Designing an antibody against a Pseudomonas HeH/LEM domain-containing protein

Target sequence: MGKFTGIAYEPHPVSPERKAELREQGLKILDVRFKPEADEEAVDLTKLKVDVIKARLTAKGVEFDAAAKKPELLELLLKQEEA

Starting antibody Fv, with heavy (HC) and light (LC) chains each numbered sequentially: VH: EVQLQESGPSLVKPSQTLSLTCSVTGDSVTSSAWSWIRKFPGNKLEYMGYIKADGRTLYHPSLKSRISITRDTSKNQYYLQLNSVTTEDTATYYCARKDLEYWGQGTSVTVSS VL: DIVLTQSPATLSVTPGDSVSLSCRASQSIDRFLHWYQQKSHESPRLLIKYATESLSGIPSRFSGSGSGTDFTLSINSVETEDFGMYFCQQRVLTILTFGGGTKLEIK

This is the structural model for those sequences.
């Protein structure tokens, strides 16, 4: 009963050397054909509506000027993502 | 101070899988988001993707079918796996915190038969 | 996709000259552009955030300007340590993109 810390998606067949390397890292080896889509999708943050940006800032506990315009709100959100 | 260090092979054969390790000190792989970036010959930079503190990932669309970013929280490391490499994957690979203020030294990887 | 076009590709100067490096975005990115320096055999170094925001530890001779689609990195009185590559980078897409770079070299 092995315990894994993550998954490696590999084209099969996997060489014995590569298999050992990945298992040394604690990775479960699966065929690359079974790799799911990425967890998140790429987005253009400038396309978010102001009320969505405000809701995200509020959820993060970030204060903002009620009269702030979209570029200012977006900058706050982007700075949160960088931290 | 946050420090990052890449490690892995410098030579990989076409069709094999490139696997790199980033060792992080001074910060936790579970408290920030972490990226992989590569620089091709000719000085073109490509942002490959990231893994967030909660474990969710985002990948460059052109790499989506071949890339995996994972981590080991007990070792404070995160990993790049790029499957089915070709000579066009020859580059210097960097790990970096997602804000891109802290970078590793970079590791040169050549894909050649 | 957002394309960042940097010009010129190469800029040859004598130490003491003042220079401007251009970055043009294919669509408006407001002020959400960062500038990086990469010297030979080093990792990229963040110089300017959000088009104009200076960082602690970066010499004051570096400044950024612009918004929308046209951005400029200015270096007042270039020093010998400044030679290298300069990249702009957009922050509006979650998949980040970089410009093609400008090489600043000694004349």
């Amino acid at each position: 009963m092995g315990k894994f810390t993550g998954i490696a998606y590999e084209p099969h067949p996997v060489s014995p050397e590569r298999k050992a390397e990945l298992r040394e890292q604690g990775l479960k080896i699966l065929d690359v054909r079974f790799k799911p889509e990425a967890d998140e999708e790429a987005v253009d943050l400038t396309k978010l509506k102001v009320d969505v940006i405000k809701a995200r800032l509020t959820a993060k506990g970030v204060e903002f000027d009620a009269a702030a315009k979209k570029p200012e709100l977006l900058e706050l959100l982007l700075k949160q993502e960088e931290a | 101070e946050v420090q990052l260090q890449e490690s892995g092979p410098s030579l990989v054969k076409p069709s094999q899988t490139l696997s790199l390790t980033c060792s992080v000190t001074g910060d936790s792989v579970t408290s920030s988001a972490w990226s992989w970036i590569r620089k091709f010959p000719g000085n073109k930079l490509e942002y490959m993707g990231y893994i967030k503190a909660d474990g969710r990932t985002l990948y460059h669309p052109s790499l989506k079918s071949r890339i995996s970013i994972t981590r080991d929280t007990s070792k404070n490391q995160y990993y790049l796996q790029l499957n089915s490499v070709t000579t066009e994957d020859t580059a210097t690979y960097y790990c970096a915190r997602k804000d891109l203020e802290y970078w590793g030294q970079g590791t040169s990887v050549t894909v050649s038969s | 996709d957002i394309v960042l076009t940097q010009s010129p590709a190469t800029l040859s100067v004598t130490p003491g000259d003042s220079v401007s490096l251009s970055c043009r975005a294919s669509q408006s990115i407001d002020r959400f552009l960062h500038w990086y320096q990469q010297k030979s055999h080093e990792s990229p170094r963040l110089l300017i955030k959000y088009a104009t925001e200076s960082l602690s530890g970066i010499p004051s001779r570096f400044s950024g300007s612009g918004s929308g689609t046209d951005f400029t990195l200015s270096i007042n009185s270039v020093e010998t340590e400044d030679f290298g590559m300069y990249f702009c980078q957009q922050r509006v897409l979650t998949i980040l993109t970089f410009g093609g770079g400008t090489k600043l070299e000694i004349k």

Every structure and every effect on binding described here is a computed prediction, not a measurement.

How does HC K52R/T57H with LC T94L look for binding?

Prediction: Poor; binding deteriorates. Two substitutions change polar side chains in CDR-H2, and the third puts a leucine in CDR-L3. Neither this variant nor the starting design settles into a reliable pose, so there are no contacts to explain the drop. The starting design remains the reference.

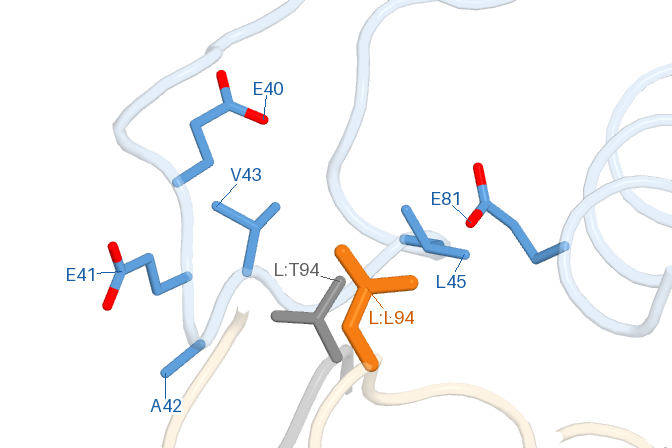
LC T94L near target E40 to V43, L45 and E81, with the old side chain in gray, the new one in orange and target residues in blue. These views use one predicted model apiece and draw its polar contacts as dashes; the text follows the consensus of the predictions, so the two can differ.

Were the binder to carry HC T57Y with LC Y50F/L93D, how would it fare against the reference?

Prediction: Likely on par. CDR-H2 gains an aromatic ring, CDR-L2 loses a hydroxyl and CDR-L3 gains a negative charge. The antibody's placement is still uncertain, and none of the three is kept.

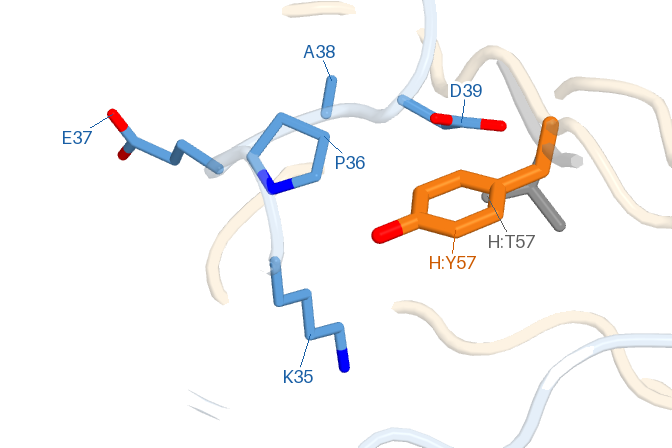
HC T57Y beside target K35 to D39, with the old binder overlaid on the new pose.

Is HC Y59R with LC F32R/Y50G expected to increase affinity for the target?

Prediction: No; a decrease is expected. Aromatic residues in CDR-H2, CDR-L1 and CDR-L2 give way to two arginines and a glycine. Losing rings could cost packing surface, but without a dependable pose that is only a guess. The set is dropped.

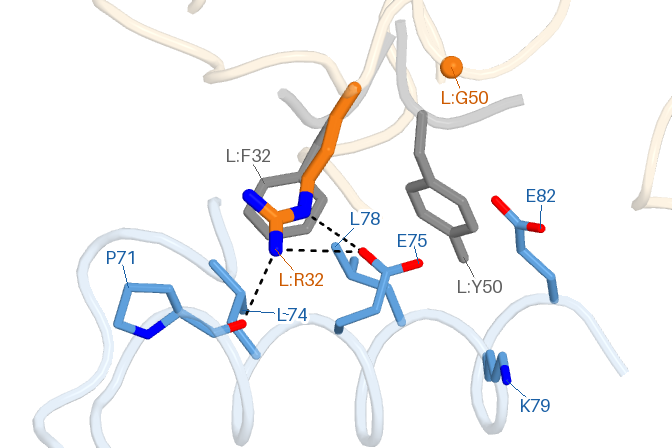
LC F32R/Y50G with target P71, L74, E75, L78, K79 and E82.

Is the effect of LC I95V on affinity enhancing, neutral or detrimental?

Prediction: Neutral. Valine trims one carbon from this CDR-L3 side chain while keeping it branched and hydrophobic. The pose stays unresolved, and the isoleucine is retained.

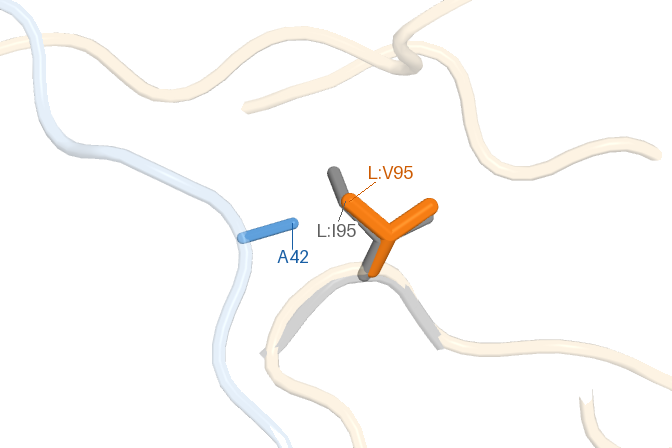
LC I95V next to target A42, with the old binder superimposed on the new pose.

Is HC K98R with LC V92L/T94S something I'd regret ordering?

Prediction: Probably; binding gets worse. All three substitutions are conservative, preserving the charge in CDR-H3 and the hydrophobic and hydroxyl groups in CDR-L3. No trustworthy interface emerges to show which matters, and the reference stands.

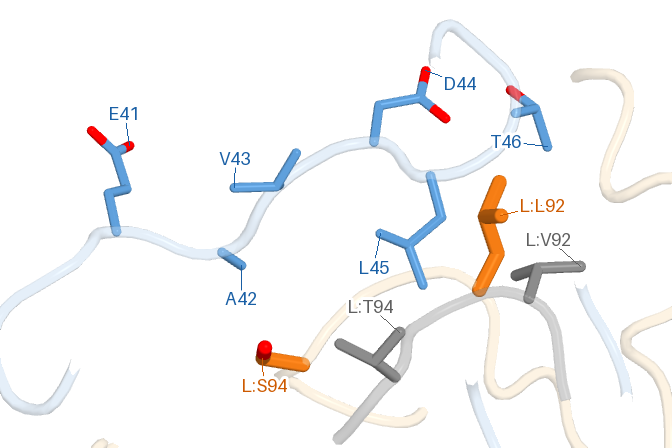
LC V92L/T94S alongside target E41 to T46.

How does HC K98F with LC Y50L/I95V look for binding?

Prediction: Poor; binding weakens. A ring replaces a charge in CDR-H3, and leucine replaces a ring in CDR-L2. LC I95V was neutral alone, which casts suspicion on the other two, though the undefined pose offers no mechanism. Nothing is carried forward.

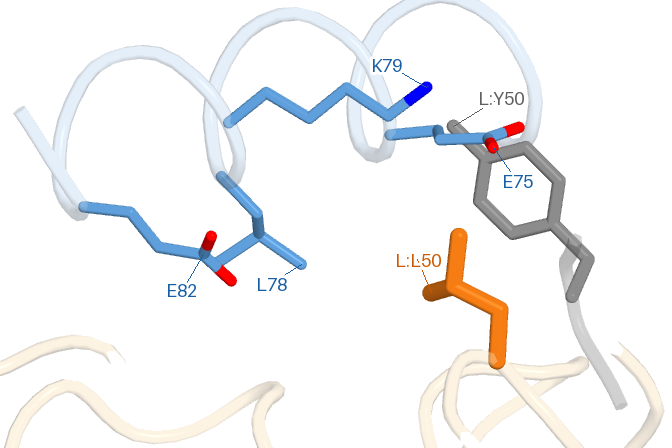
LC Y50L with target E75, L78, K79 and E82.

Were the binder to carry HC Y50Q, how would it compare with the reference?

Prediction: Likely about the same. Glutamine removes the ring at the start of CDR-H2 but can still form hydrogen bonds. The model again cannot place the antibody with confidence, and the tyrosine stays.

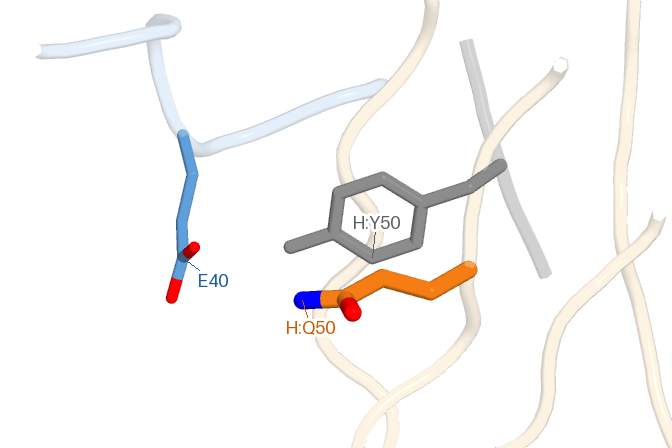
HC Y50Q near target E40.

Is HC T57R expected to increase affinity for the target?

Prediction: Yes, an increase is expected, and a well-defined pose appears. In CDR-H2, the new arginine rests against target P36 and forms a salt bridge with target D39. Its backbone also hydrogen bonds to the D39 side chain and to the backbone of target D39 and E40.

A long, positive side chain suits this acidic loop, and plausibly helps bring the two backbones into register. Histidine and tyrosine produced no such pose here, although both came with other substitutions. HC T57R becomes the reference.

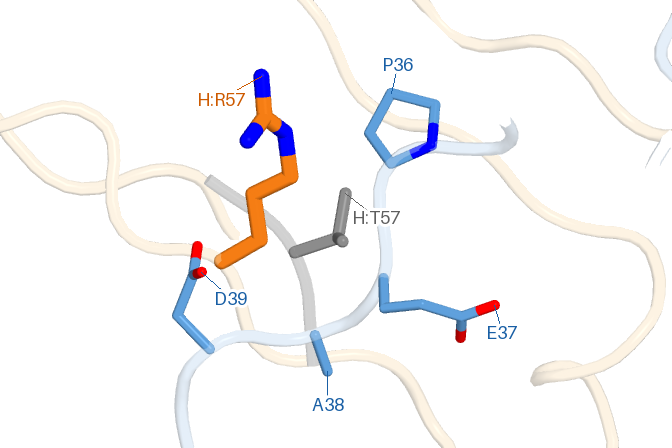
HC T57R with target P36, E37, A38 and D39.

Would you classify HC R56K as enhancing, neutral or detrimental?

Prediction: Neutral. Like the arginine, the lysine at this CDR-H2 position lies against target D39 and E40, but the salt bridge to E40 disappears. Elsewhere, LC Y50 loses its packing against target E75. Retaining the positive charge and packing at HC 56 may be enough, with that particular salt bridge dispensable. The reference is unchanged.

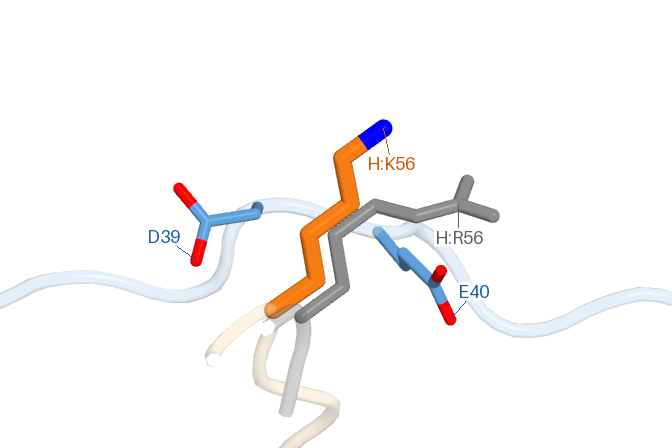
HC R56K beside target D39 and E40.

Would I regret ordering HC S32H/K98L/E101L?

Prediction: Not really; binding is unchanged. In CDR-H1, HC H32 only grazes target A83, as the serine did. In CDR-H3, HC L98 gives up the lysine's faint contact with target E81, and HC 101 has no lasting contact either way. LC R91 picks up packing against target L78 and a salt bridge to target E81, yet there is no net benefit. The set is not adopted.

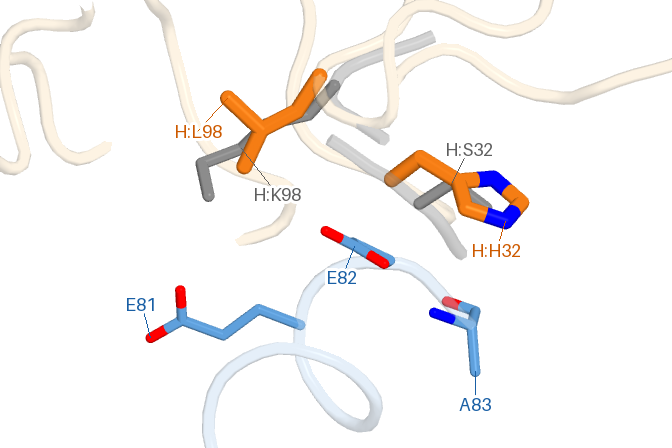
HC S32H/K98L near target E81, E82 and A83.

How does LC D30Y/R31Y/T94S look for binding?

Prediction: Promising; binding improves. In CDR-L1, LC D30 touched only target P71, whereas the tyrosine covers target T46, P71 and L74. LC Y31 keeps the arginine's packing on P71 and its hydrogen bond to that residue's backbone, and trades a salt bridge with target E75 for packing and a hydrogen bond. In CDR-L3, LC S94 preserves the hydrogen bonds to the target V43 backbone, while its packing moves from V43 and L45 to A42.

The gain comes despite lost links from HC K64, HC N83 and LC E53 to target K35, Y9 and K79, respectively. Rings covering the nonpolar proline and leucine on the target's helix are a plausible cause, but no substitution is isolated. All three enter the reference.

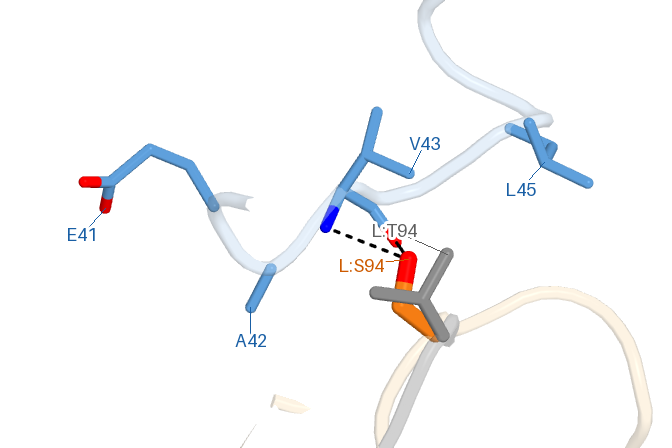
LC T94S with target E41, A42, V43 and L45.

Were the binder to carry LC S28D/R91Y/V92Y, how would it fare?

Prediction: Likely worse than the reference, and the pose becomes unreliable. LC S28 in CDR-L1 only brushed target T46. In CDR-L3, LC R91 formed a salt bridge with target E82, while LC V92 packed against T46 and shared a backbone hydrogen bond with target L45. Tyrosine cannot replace the salt bridge, and a ring at LC 92 may crowd the backbone pairing, though the blame cannot be divided. The set is discarded.

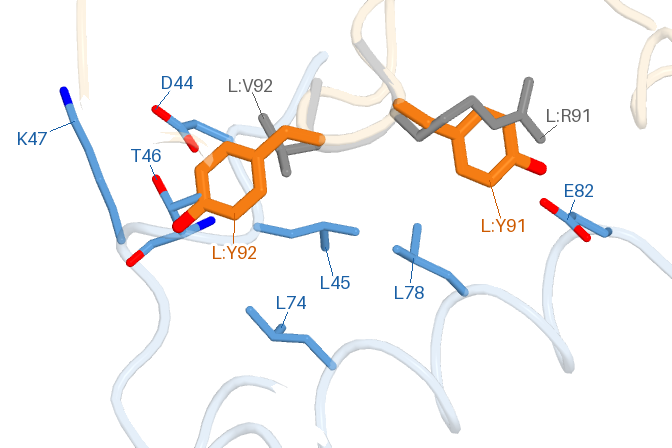
LC R91Y/V92Y, laid onto the earlier design's pose, with target D44 to K47, L74, L78 and E82.

Is HC R56K/K98L with LC F32L expected to increase affinity?

Prediction: Yes, a large increase is expected. HC K56 again packs against target D39 and E40 without the arginine's salt bridge. HC L98 now rests on target E82, where the lysine had just skimmed E81. In CDR-L1, LC L32 keeps the phenylalanine's contacts with target L74 and E75 but releases P71 and L78. LC R91 gains packing on L78, a hydrogen bond to its backbone and a salt bridge with E81. Meanwhile, LC L93 leaves target D44, and the LC S94 side chain loses its hydrogen bond to target V43.

The smaller leucine may make room for LC R91. However, that arginine also reached L78 and E81 in the earlier, neutral trial containing HC K98L, so these contacts do not fully explain the gain. Both HC substitutions were previously tried without the CDR-L1 tyrosines, so credit belongs to the combination, which becomes the reference.

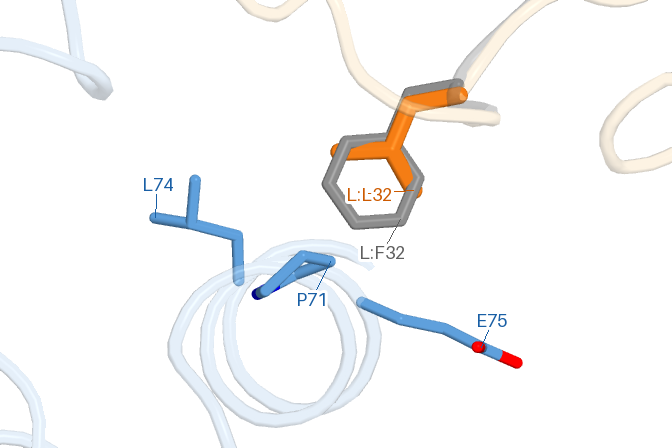
LC F32L with target P71, L74 and E75, the old binder overlaid on the new pose.

Is HC Y59W with LC S28D/Y30K enhancing, neutral or detrimental?

Prediction: Strongly detrimental. HC W59 extends the tyrosine's packing on target A38 to E37. But LC K30 barely reaches target T46, abandoning the ring's cover of P71 and L74, and LC D28 loses the serine's light touch on T46. HC L58 and LC L32 lose packing on target A42 and E75, respectively, and the salt bridge from HC K64 to target E41 breaks.

New packing by LC L93 and S94 on target D44 and A42 does not compensate. Removing the LC 30 ring is a likely contributor, although LC S28D has now appeared in two losing sets. The reference holds.

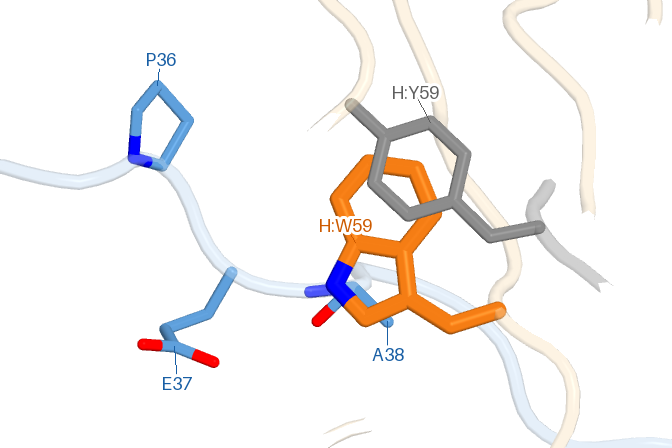
HC Y59W beside target P36, E37 and A38.

Is HC K56N/L58F with LC L93N something I'd regret ordering?

Prediction: Probably; binding gets much worse. The pose shifts. HC N56 hydrogen bonds to the target A38 backbone and still touches E40, but loses the lysine's charge and its packing on D39. HC F58 keeps the leucine's contacts with target E41 and A42 but not E40, and HC Y50 loses its hydrogen bond to E40. LC N93 packs on target D44, which the leucine only brushed.

HC R57 makes new bonds to target E37 and A38, as does LC Q27 to target T46. Even so, the result suggests that these cannot replace the original fit around D39 and E40. The substitutions are not kept.

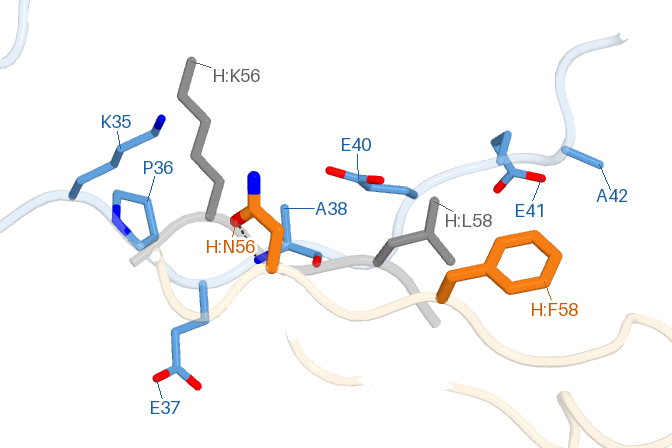
HC K56N/L58F with target K35 to A38 and E40 to A42.

The best design overall carries HC R56K/T57R/K98L and LC D30Y/R31Y/F32L/T94S. It has a confidently modelled interface and is predicted to bind far better than the start.

Final sequence: VH: EVQLQESGPSLVKPSQTLSLTCSVTGDSVTSSAWSWIRKFPGNKLEYMGYIKADGKRLYHPSLKSRISITRDTSKNQYYLQLNSVTTEDTATYYCARLDLEYWGQGTSVTVSS VL: DIVLTQSPATLSVTPGDSVSLSCRASQSIYYLLHWYQQKSHESPRLLIKYATESLSGIPSRFSGSGSGTDFTLSINSVETEDFGMYFCQQRVLSILTFGGGTKLEIK

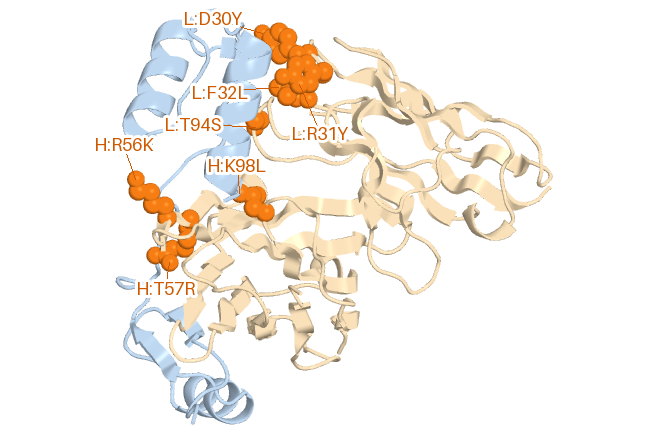
The whole final complex, with the target in pale blue, the binder in pale orange and side chains that differ from the start as orange spheres.

For the target's acidic loop, the predictions favor a positively charged CDR-H2. Arginine at HC 57 is the only substitution that helps on its own, and in the final model it holds target D39 and E40 through backbone hydrogen bonds. HC K52 and Y50 engage E40, HC L58 lies along E40 to A42, and either lysine or arginine serves at HC 56. Further along the target, LC S94 and V92 pair with the backbone of V43 and L45.

Against the helical surface, the predictions favor tyrosines at LC 30 and 31 over target P71, L74 and E75, with leucine at LC 32. They also favor arginine at LC 91 reaching target E81 and E82, and leucine at HC 98 resting on E82.

The changes to avoid, each seen only in combination, are removing the positive charge at HC 56 or LC 91, putting rings at HC 58 or LC 92, replacing the LC 30 tyrosine with lysine, and adding aspartate at LC 28.